# Single swaps in a nanobody against a TetR family regulator

The target was a TetR family transcriptional regulator from Lysobacter.

Target sequence: MDAKDAFQEGQLTAMQWALLALIEASPSRDSICATALRGVAAHDERYRQSDHSPAVREEFLKGLHTVADLLFAPRGNT

Starting nanobody, numbered sequentially rather than by an antibody scheme: QVQLQESGGGLVQAGGSLRLSCAASGITFSMGTLAWYRQTPGKQRERIAIIGNNDIVYYVDSVKGRFTISRDDAKNTMYLQMNSLIPEDTAVYYCNLIRTDRGELENFWGRGTQVTVSS

In silico complex, binder last:
């Protein structure tokens, strides 16, 4: 990882910590997560259908799913 | 066939410690997010700790500072170190693997391990 990549990873890490804290505190968590997952699904489909190389698609989807898995995991079962 | 299996549960005195483990077969942890849930009788299962594949963690307030989630993707194993246990921590603890596929969250669950904290 070069220094530019490390800078970007730091920015993303801080944003993820902040978003997680806000989502978990929100009385509208379920609505927020449902809306966000629809956006994730649209970008997942767009990249799977793109003409990017398989390596580029794989890394993008890994990043997309890493954040979605963390932020939108259910708090409990109903 | 995906199987997650918890271990390390048991009976412990208040103030004591336990370390839970979760091992998986038929699926790898390295691409997913991992969590521990617990359930007491008559209540819904609650997520108490979560760790991303980027090692970002979150704990509910009731366990923060006492419990530590960790992962060892090379061993395909997740851990929960539980310190300063109190009777209110008594529950069945479940391992969970979470991954998004095409905008839907998929959950894979272990069978659970009982933790009992006596006063």
């Amino acid at each position: 990882m070069d220094a530019k990549d490390a800078f970007q990873e730091g920015q993303l890490t801080a944003m993820q910590w902040a978003l997680l804290a806000l989502i978990e505190a929100s009385p509208s968590r379920d609505s927020i997560c449902a809306t966000a997952l629809r956006g994730v699904a649209a970008h997942d489909e767009r990249y799977r259908q793109s003409d990017h190389s398989p390596a580029v698609r794989e890394e993008f989807l890994k990043g997309l799913h890493t954040v979605a898995d963390l932020l939108f995991a259910p708090r409990g079962n109903t | 066939q995906v199987q997650l299996q918890e271990s390390g549960g048991g009976l412990v005195q208040a103030g004591g410690s336990l370390r839970l483990s979760c091992a998986a077969s038929g699926i790898t942890f390295s691409m997913g997010t991992l969590a521990w849930y617990r359930q007491t009788p008559g209540k819904q299962r609650e997520r108490i700790a979560i760790i991303g594949n980027n090692d970002i963690v979150y704990y509910v307030d009731s366990v923060k500072g006492r419990f530590t989630i960790s992962r060892d993707d090379a061993k395909n194993t997740m851990y929960l170190q539980m310190n300063s246990l109190i009777p209110e921590d008594t529950a069945v603890y479940y391992c969970n693997l979470i991954r998004t596929d095409r905008g839907e969250l998929e959950n894979f669950w272990g069978r659970g391990t009982q933790v009992t904290v006596s006063s």

All structures and binding changes described here were predicted by computation, and none was measured.

1. The first mutant carried N107Q in the binder's CDR3, where Asn107 only grazed target Pro74. Predicted affinity increased, and the mutant became the parent sequence, the basis for further swaps and comparisons. Gln107 rested against Pro74, probably because its extra methylene reached farther. Elsewhere, binder Arg102 gained a backbone hydrogen bond to target Asp44, while binder Asn54 stopped packing against target Thr66.

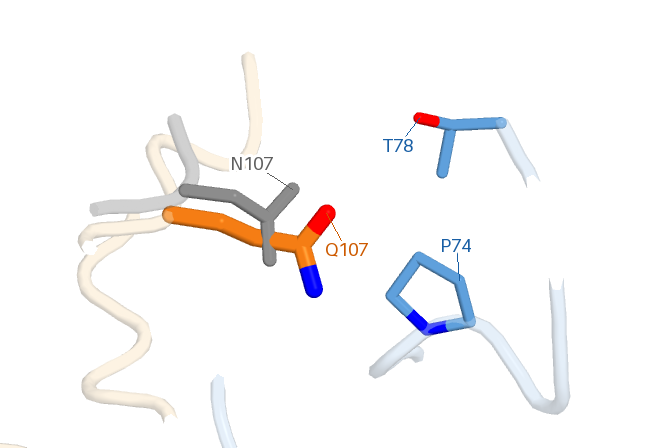
N107Q beside target Pro74 and Thr78, with the old side chain gray, the new one orange and target residues blue. Here and below, any dashes link polar atoms that lie close in one sampled model; some don't hold up in repeat predictions, and the text doesn't count them.

2. I56P replaced a CDR2 isoleucine nestled against target Thr13, Gln16, Trp17 and Leu70. This mutant was predicted to bind far worse than the parent sequence. No reliable complex emerged, but proline plausibly removed much of the nonpolar contact while constraining the backbone.

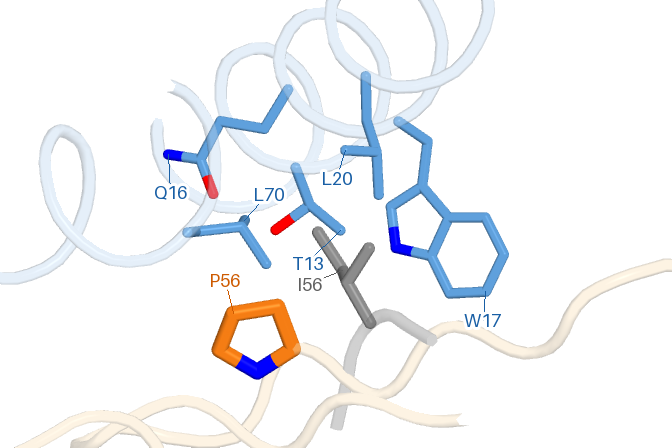
I56P with target Thr13, Gln16, Trp17, Leu20 and Leu70.

3. I56L exchanged the same isoleucine, on the same target patch, for its isomer. Predicted affinity decreased sharply, and the binder could not be placed with confidence. Leucine is similarly hydrophobic but branches one carbon farther out, which suggested that shape mattered here.

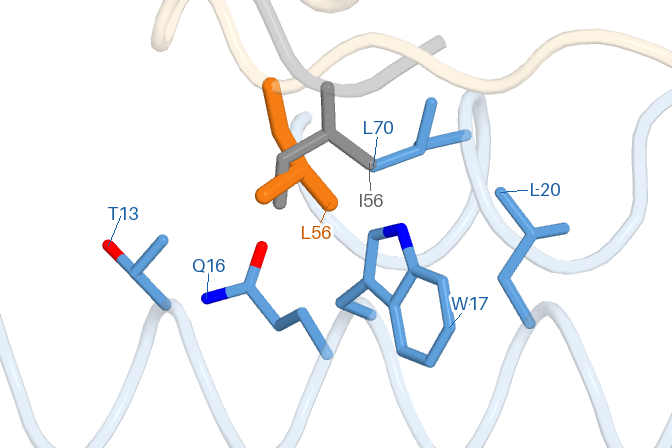
I56L with target Thr13, Gln16, Trp17, Leu20 and Leu70.

4. N53S shortened a CDR2 side chain that hydrogen-bonded to target Thr66. The predicted effect was negative. Ser53 kept the bond and binder Asn54 regained contact with Thr66, but binder Ile56 and Val57 both lost their packing against target Trp17. In this parent sequence, the cost may have come from a shift of the loop.

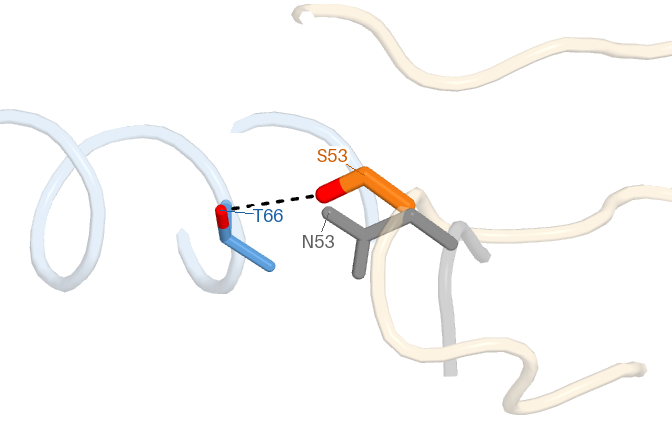
N53S beside target Thr66.

5. M31D put an acid in CDR1, where Met31 lay against target Lys62. The swap was computed to be highly unfavorable and left no trustworthy bound structure. Despite the nearby lysine, a short carboxylate may have lost surrounding water without forming a compensating ion pair.

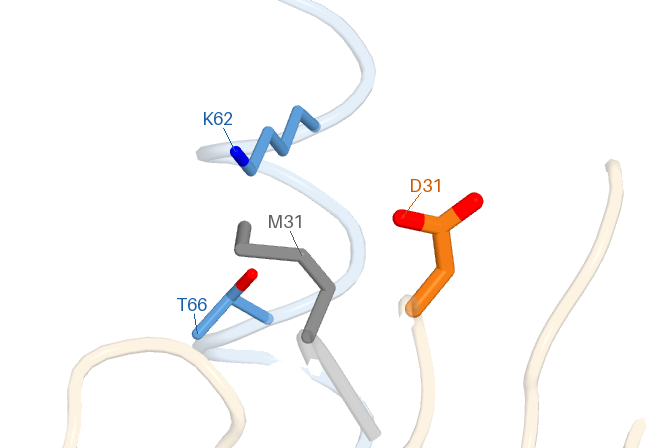
M31D near target Lys62 and Thr66.

6. I56T gave the binder a smaller, still beta-branched residue where Ile56 met target Thr13, Gln16, Trp17 and Leu70. The mutant was predicted to bind much more weakly, and its placement was uncertain. Branching alone apparently could not replace isoleucine's nonpolar bulk, so Ile56 stayed.

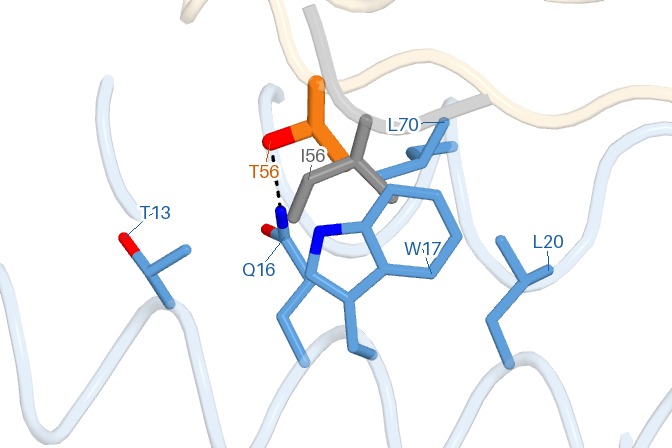
I56T with target Thr13, Gln16, Trp17, Leu20 and Leu70.

7. T33A trimmed a CDR1 threonine that pressed against target Asp69. Predicted affinity increased greatly, and the swap joined N107Q in the parent sequence. Ala33 still touched Asp69, and the unchanged contacts did not explain the gain. A smaller side chain perhaps relieved crowding or avoided burying a hydroxyl.

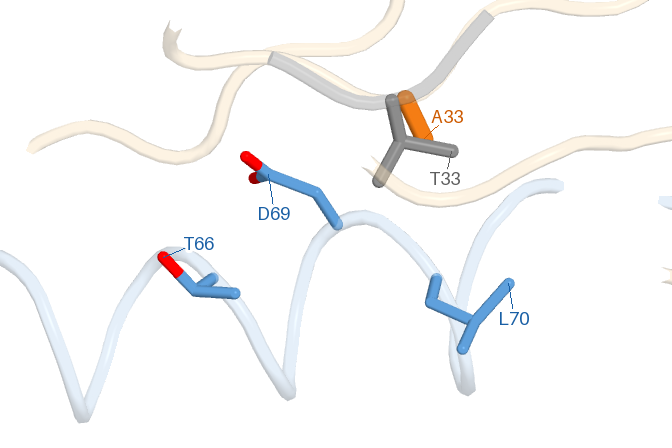
T33A facing target Thr66, Asp69 and Leu70.

8. G32K added a long, basic side chain at CDR1 Gly32, which scarcely reached target Asp69. The mutant was predicted to bind more tightly and became the parent sequence. Lys32 also only brushed Asp69, so the benefit may have been indirect. Binder Met31 and Leu105 gained packing against target Thr66 and Ala73, respectively, while binder Asn53 lost its hydrogen bond to Thr66.

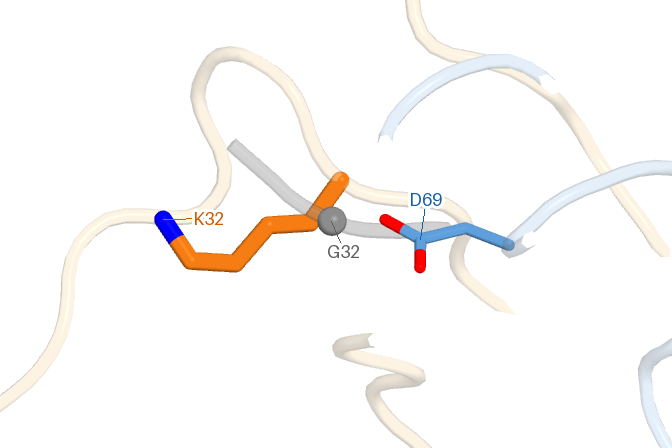
G32K beside target Asp69.

9. G103S altered a CDR3 glycine that skimmed target Leu37, Val40, Ala41 and Asp44. Predicted affinity decreased. Ser103 retained faint contact with only Leu37 and Ala41, and binder Arg102 lost its backbone hydrogen bond to Asp44. A side chain probably hindered the loop's approach to the target helix.

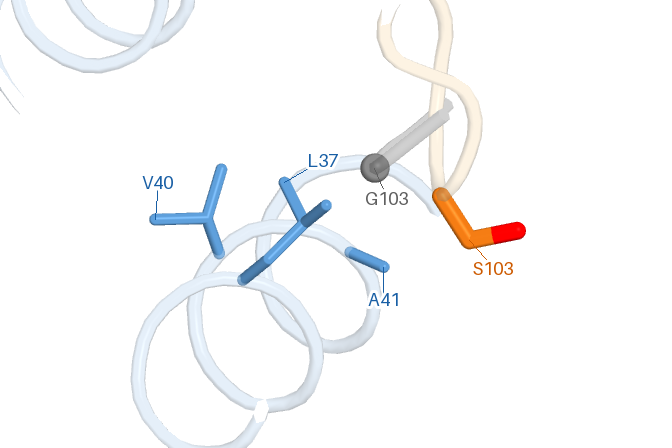
G103S near target Leu37, Val40 and Ala41.

10. M31H introduced a ring at binder Met31, which by now leaned on target Thr66. Predicted binding was essentially unchanged, and methionine stayed. His31 met target Lys62 and made a backbone hydrogen bond to Thr66, while binder Arg45 gained packing against target Asn77. The new contacts seemed to be an even trade for the old.

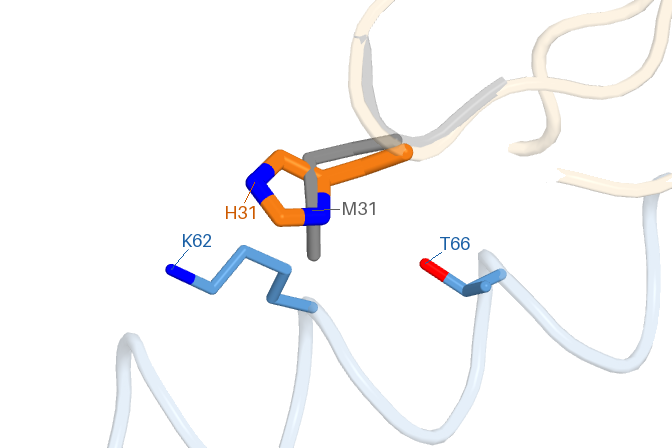
M31H near target Lys62 and Thr66.

11. D101G removed a CDR3 carboxylate that formed a salt bridge with target Arg48 but sat near the like charge of target Asp44. The predicted effect was strongly negative. Without a dependable complex the cause remained unclear, though glycine may have made the loop too flexible.

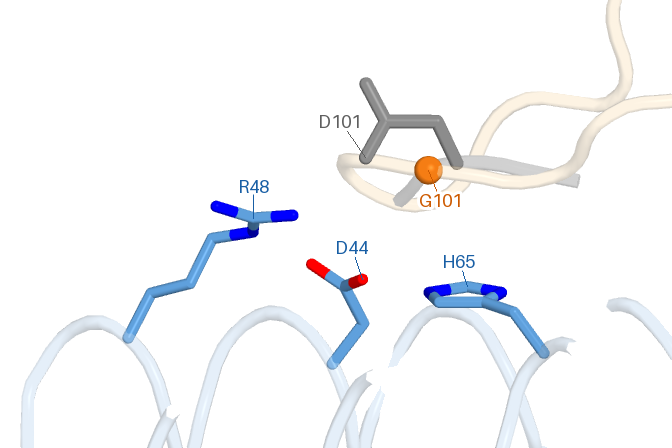
D101G with target Asp44, Arg48 and His65.

12. D101Y replaced the same aspartate, the partner of target Arg48, with an aromatic residue. This mutant was predicted to bind about as well as the parent sequence and was not kept. Tyr101 only grazed target Arg48 and His65, and binder Arg102 lost packing against target Asp44. The salt bridge therefore looked dispensable, pointing to flexibility as glycine's likelier problem.

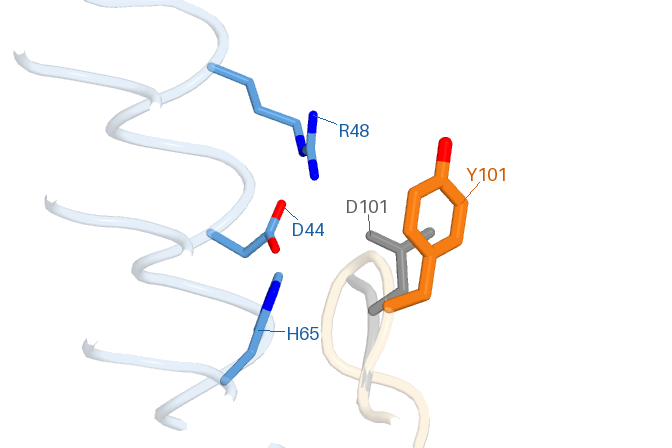
D101Y with target Asp44, Arg48 and His65.

13. A33P placed proline where binder Ala33 touched target Asp69. Predicted affinity decreased steeply. Pro33 reached target Leu70 as well as Asp69, but binder Met31, Thr100 and Leu105 lost packing against target Thr66, Ala68 and Ala73, respectively. The rigid ring probably disturbed how both CDR1 and CDR3 were seated.

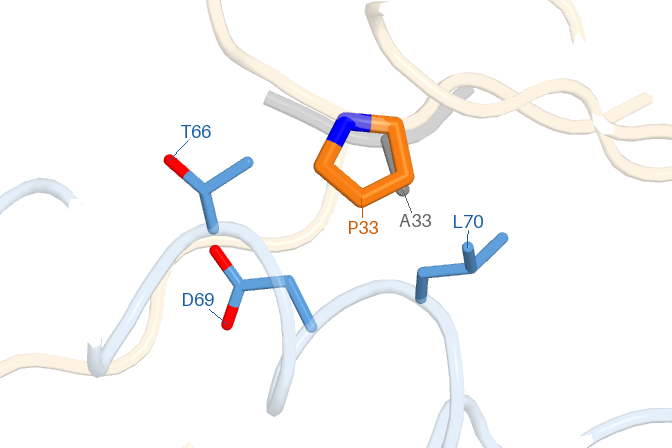
A33P facing target Thr66, Asp69 and Leu70.

14. G103N added an amide at binder Gly103, which lightly touched target Leu37, Val40, Ala41 and Asp44. The swap was computed to be unfavorable. Asn103 brushed only Leu37 and Ala41, binder Arg102 lost its hydrogen bond and packing with Asp44, and binder Thr100 lost packing against target His65. As with serine, there seemed to be little room for a side chain.

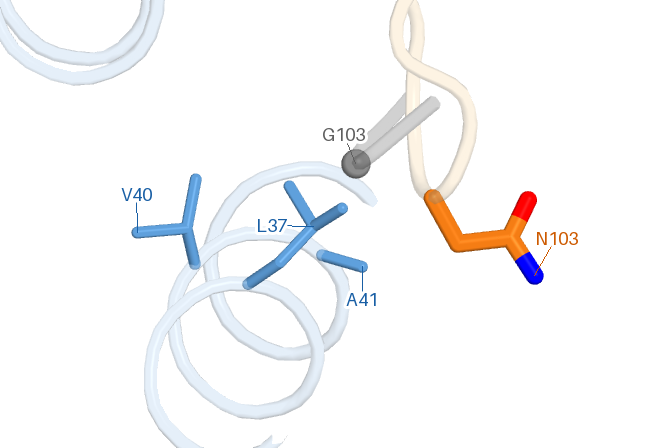
G103N near target Leu37, Val40 and Ala41.

15. N53S recurred in a parent sequence where binder Asn53 rested on target Thr66 without a hydrogen bond. The predicted effect was neutral, and asparagine was retained. Ser53 hardly reached Thr66, but this time the packing on target Trp17 survived, which may explain why the same swap fared differently.

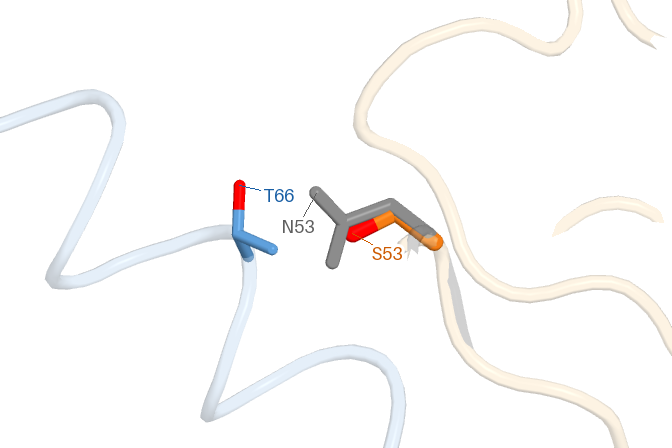
N53S beside target Thr66.

16. K32H replaced binder Lys32, which had only marginal contact with target Asp69. Predicted affinity held steady, and lysine remained. His32 hydrogen-bonded to Asp69, binder Met31 traded packing for a backbone hydrogen bond at target Thr66, and binder Leu105 lost packing against target Ala73. These changes may have cancelled, and lysine's full charge did not appear essential.

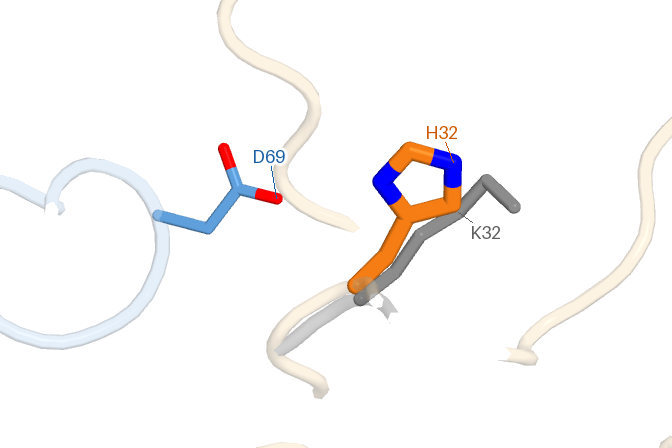
K32H beside target Asp69.

17. I50L moved the branch point of a CDR2 residue lying against target Leu70. The swap was computed to make little difference and was not carried forward. Leu50 touched both Leu70 and target Ala73, while binder Leu105 lost its packing on Ala73, apparently an even exchange.

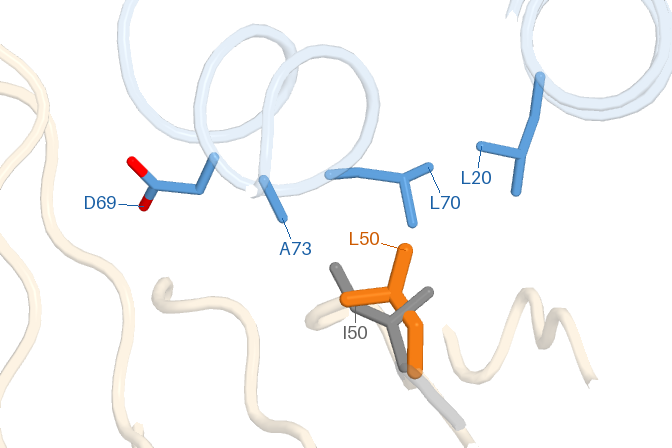
I50L with target Leu20, Asp69, Leu70 and Ala73.

The best design overall was T33A/G32K/N107Q. It was predicted to bind far better than the starting nanobody, and its interface was modelled with confidence.

Final sequence: QVQLQESGGGLVQAGGSLRLSCAASGITFSMKALAWYRQTPGKQRERIAIIGNNDIVYYVDSVKGRFTISRDDAKNTMYLQMNSLIPEDTAVYYCNLIRTDRGELEQFWGRGTQVTVSS

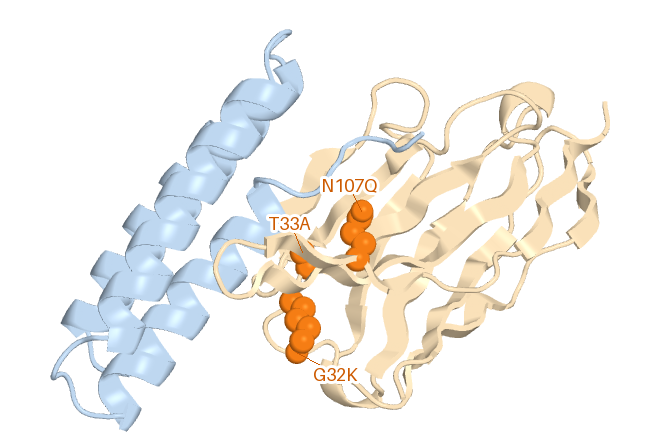
The whole final complex, with the target pale blue, the binder pale orange and the side chains changed by T33A/G32K/N107Q as orange spheres.

The modelled interface rested on all three CDRs and the framework. Binder Ile50, Ile56, Val57 and Tyr58 covered a helical surface that included target Trp17, Leu20 and Leu70, while binder Ala33, Ile98 and Thr100 gathered around target Asp69. Framework Tyr37, Arg45 and Arg47 hydrogen-bonded to the backbone of the target's terminal loop, and Arg47 paired with target Glu24, although no swap tested these framework contacts.

Against this target, the predictions favored isoleucine's particular nonpolar shape at binder position 56, a small alanine at 33, glycine at 103 and a glutamine at 107 long enough to reach target Pro74. They accepted lysine or histidine at 32, methionine or histidine at 31, isoleucine or leucine at 50, and aspartate or tyrosine at 101, with asparagine the safer choice at 53. They argued against proline at 33 or 56, leucine or threonine at 56, aspartate at 31, glycine at 101, and serine or asparagine at 103.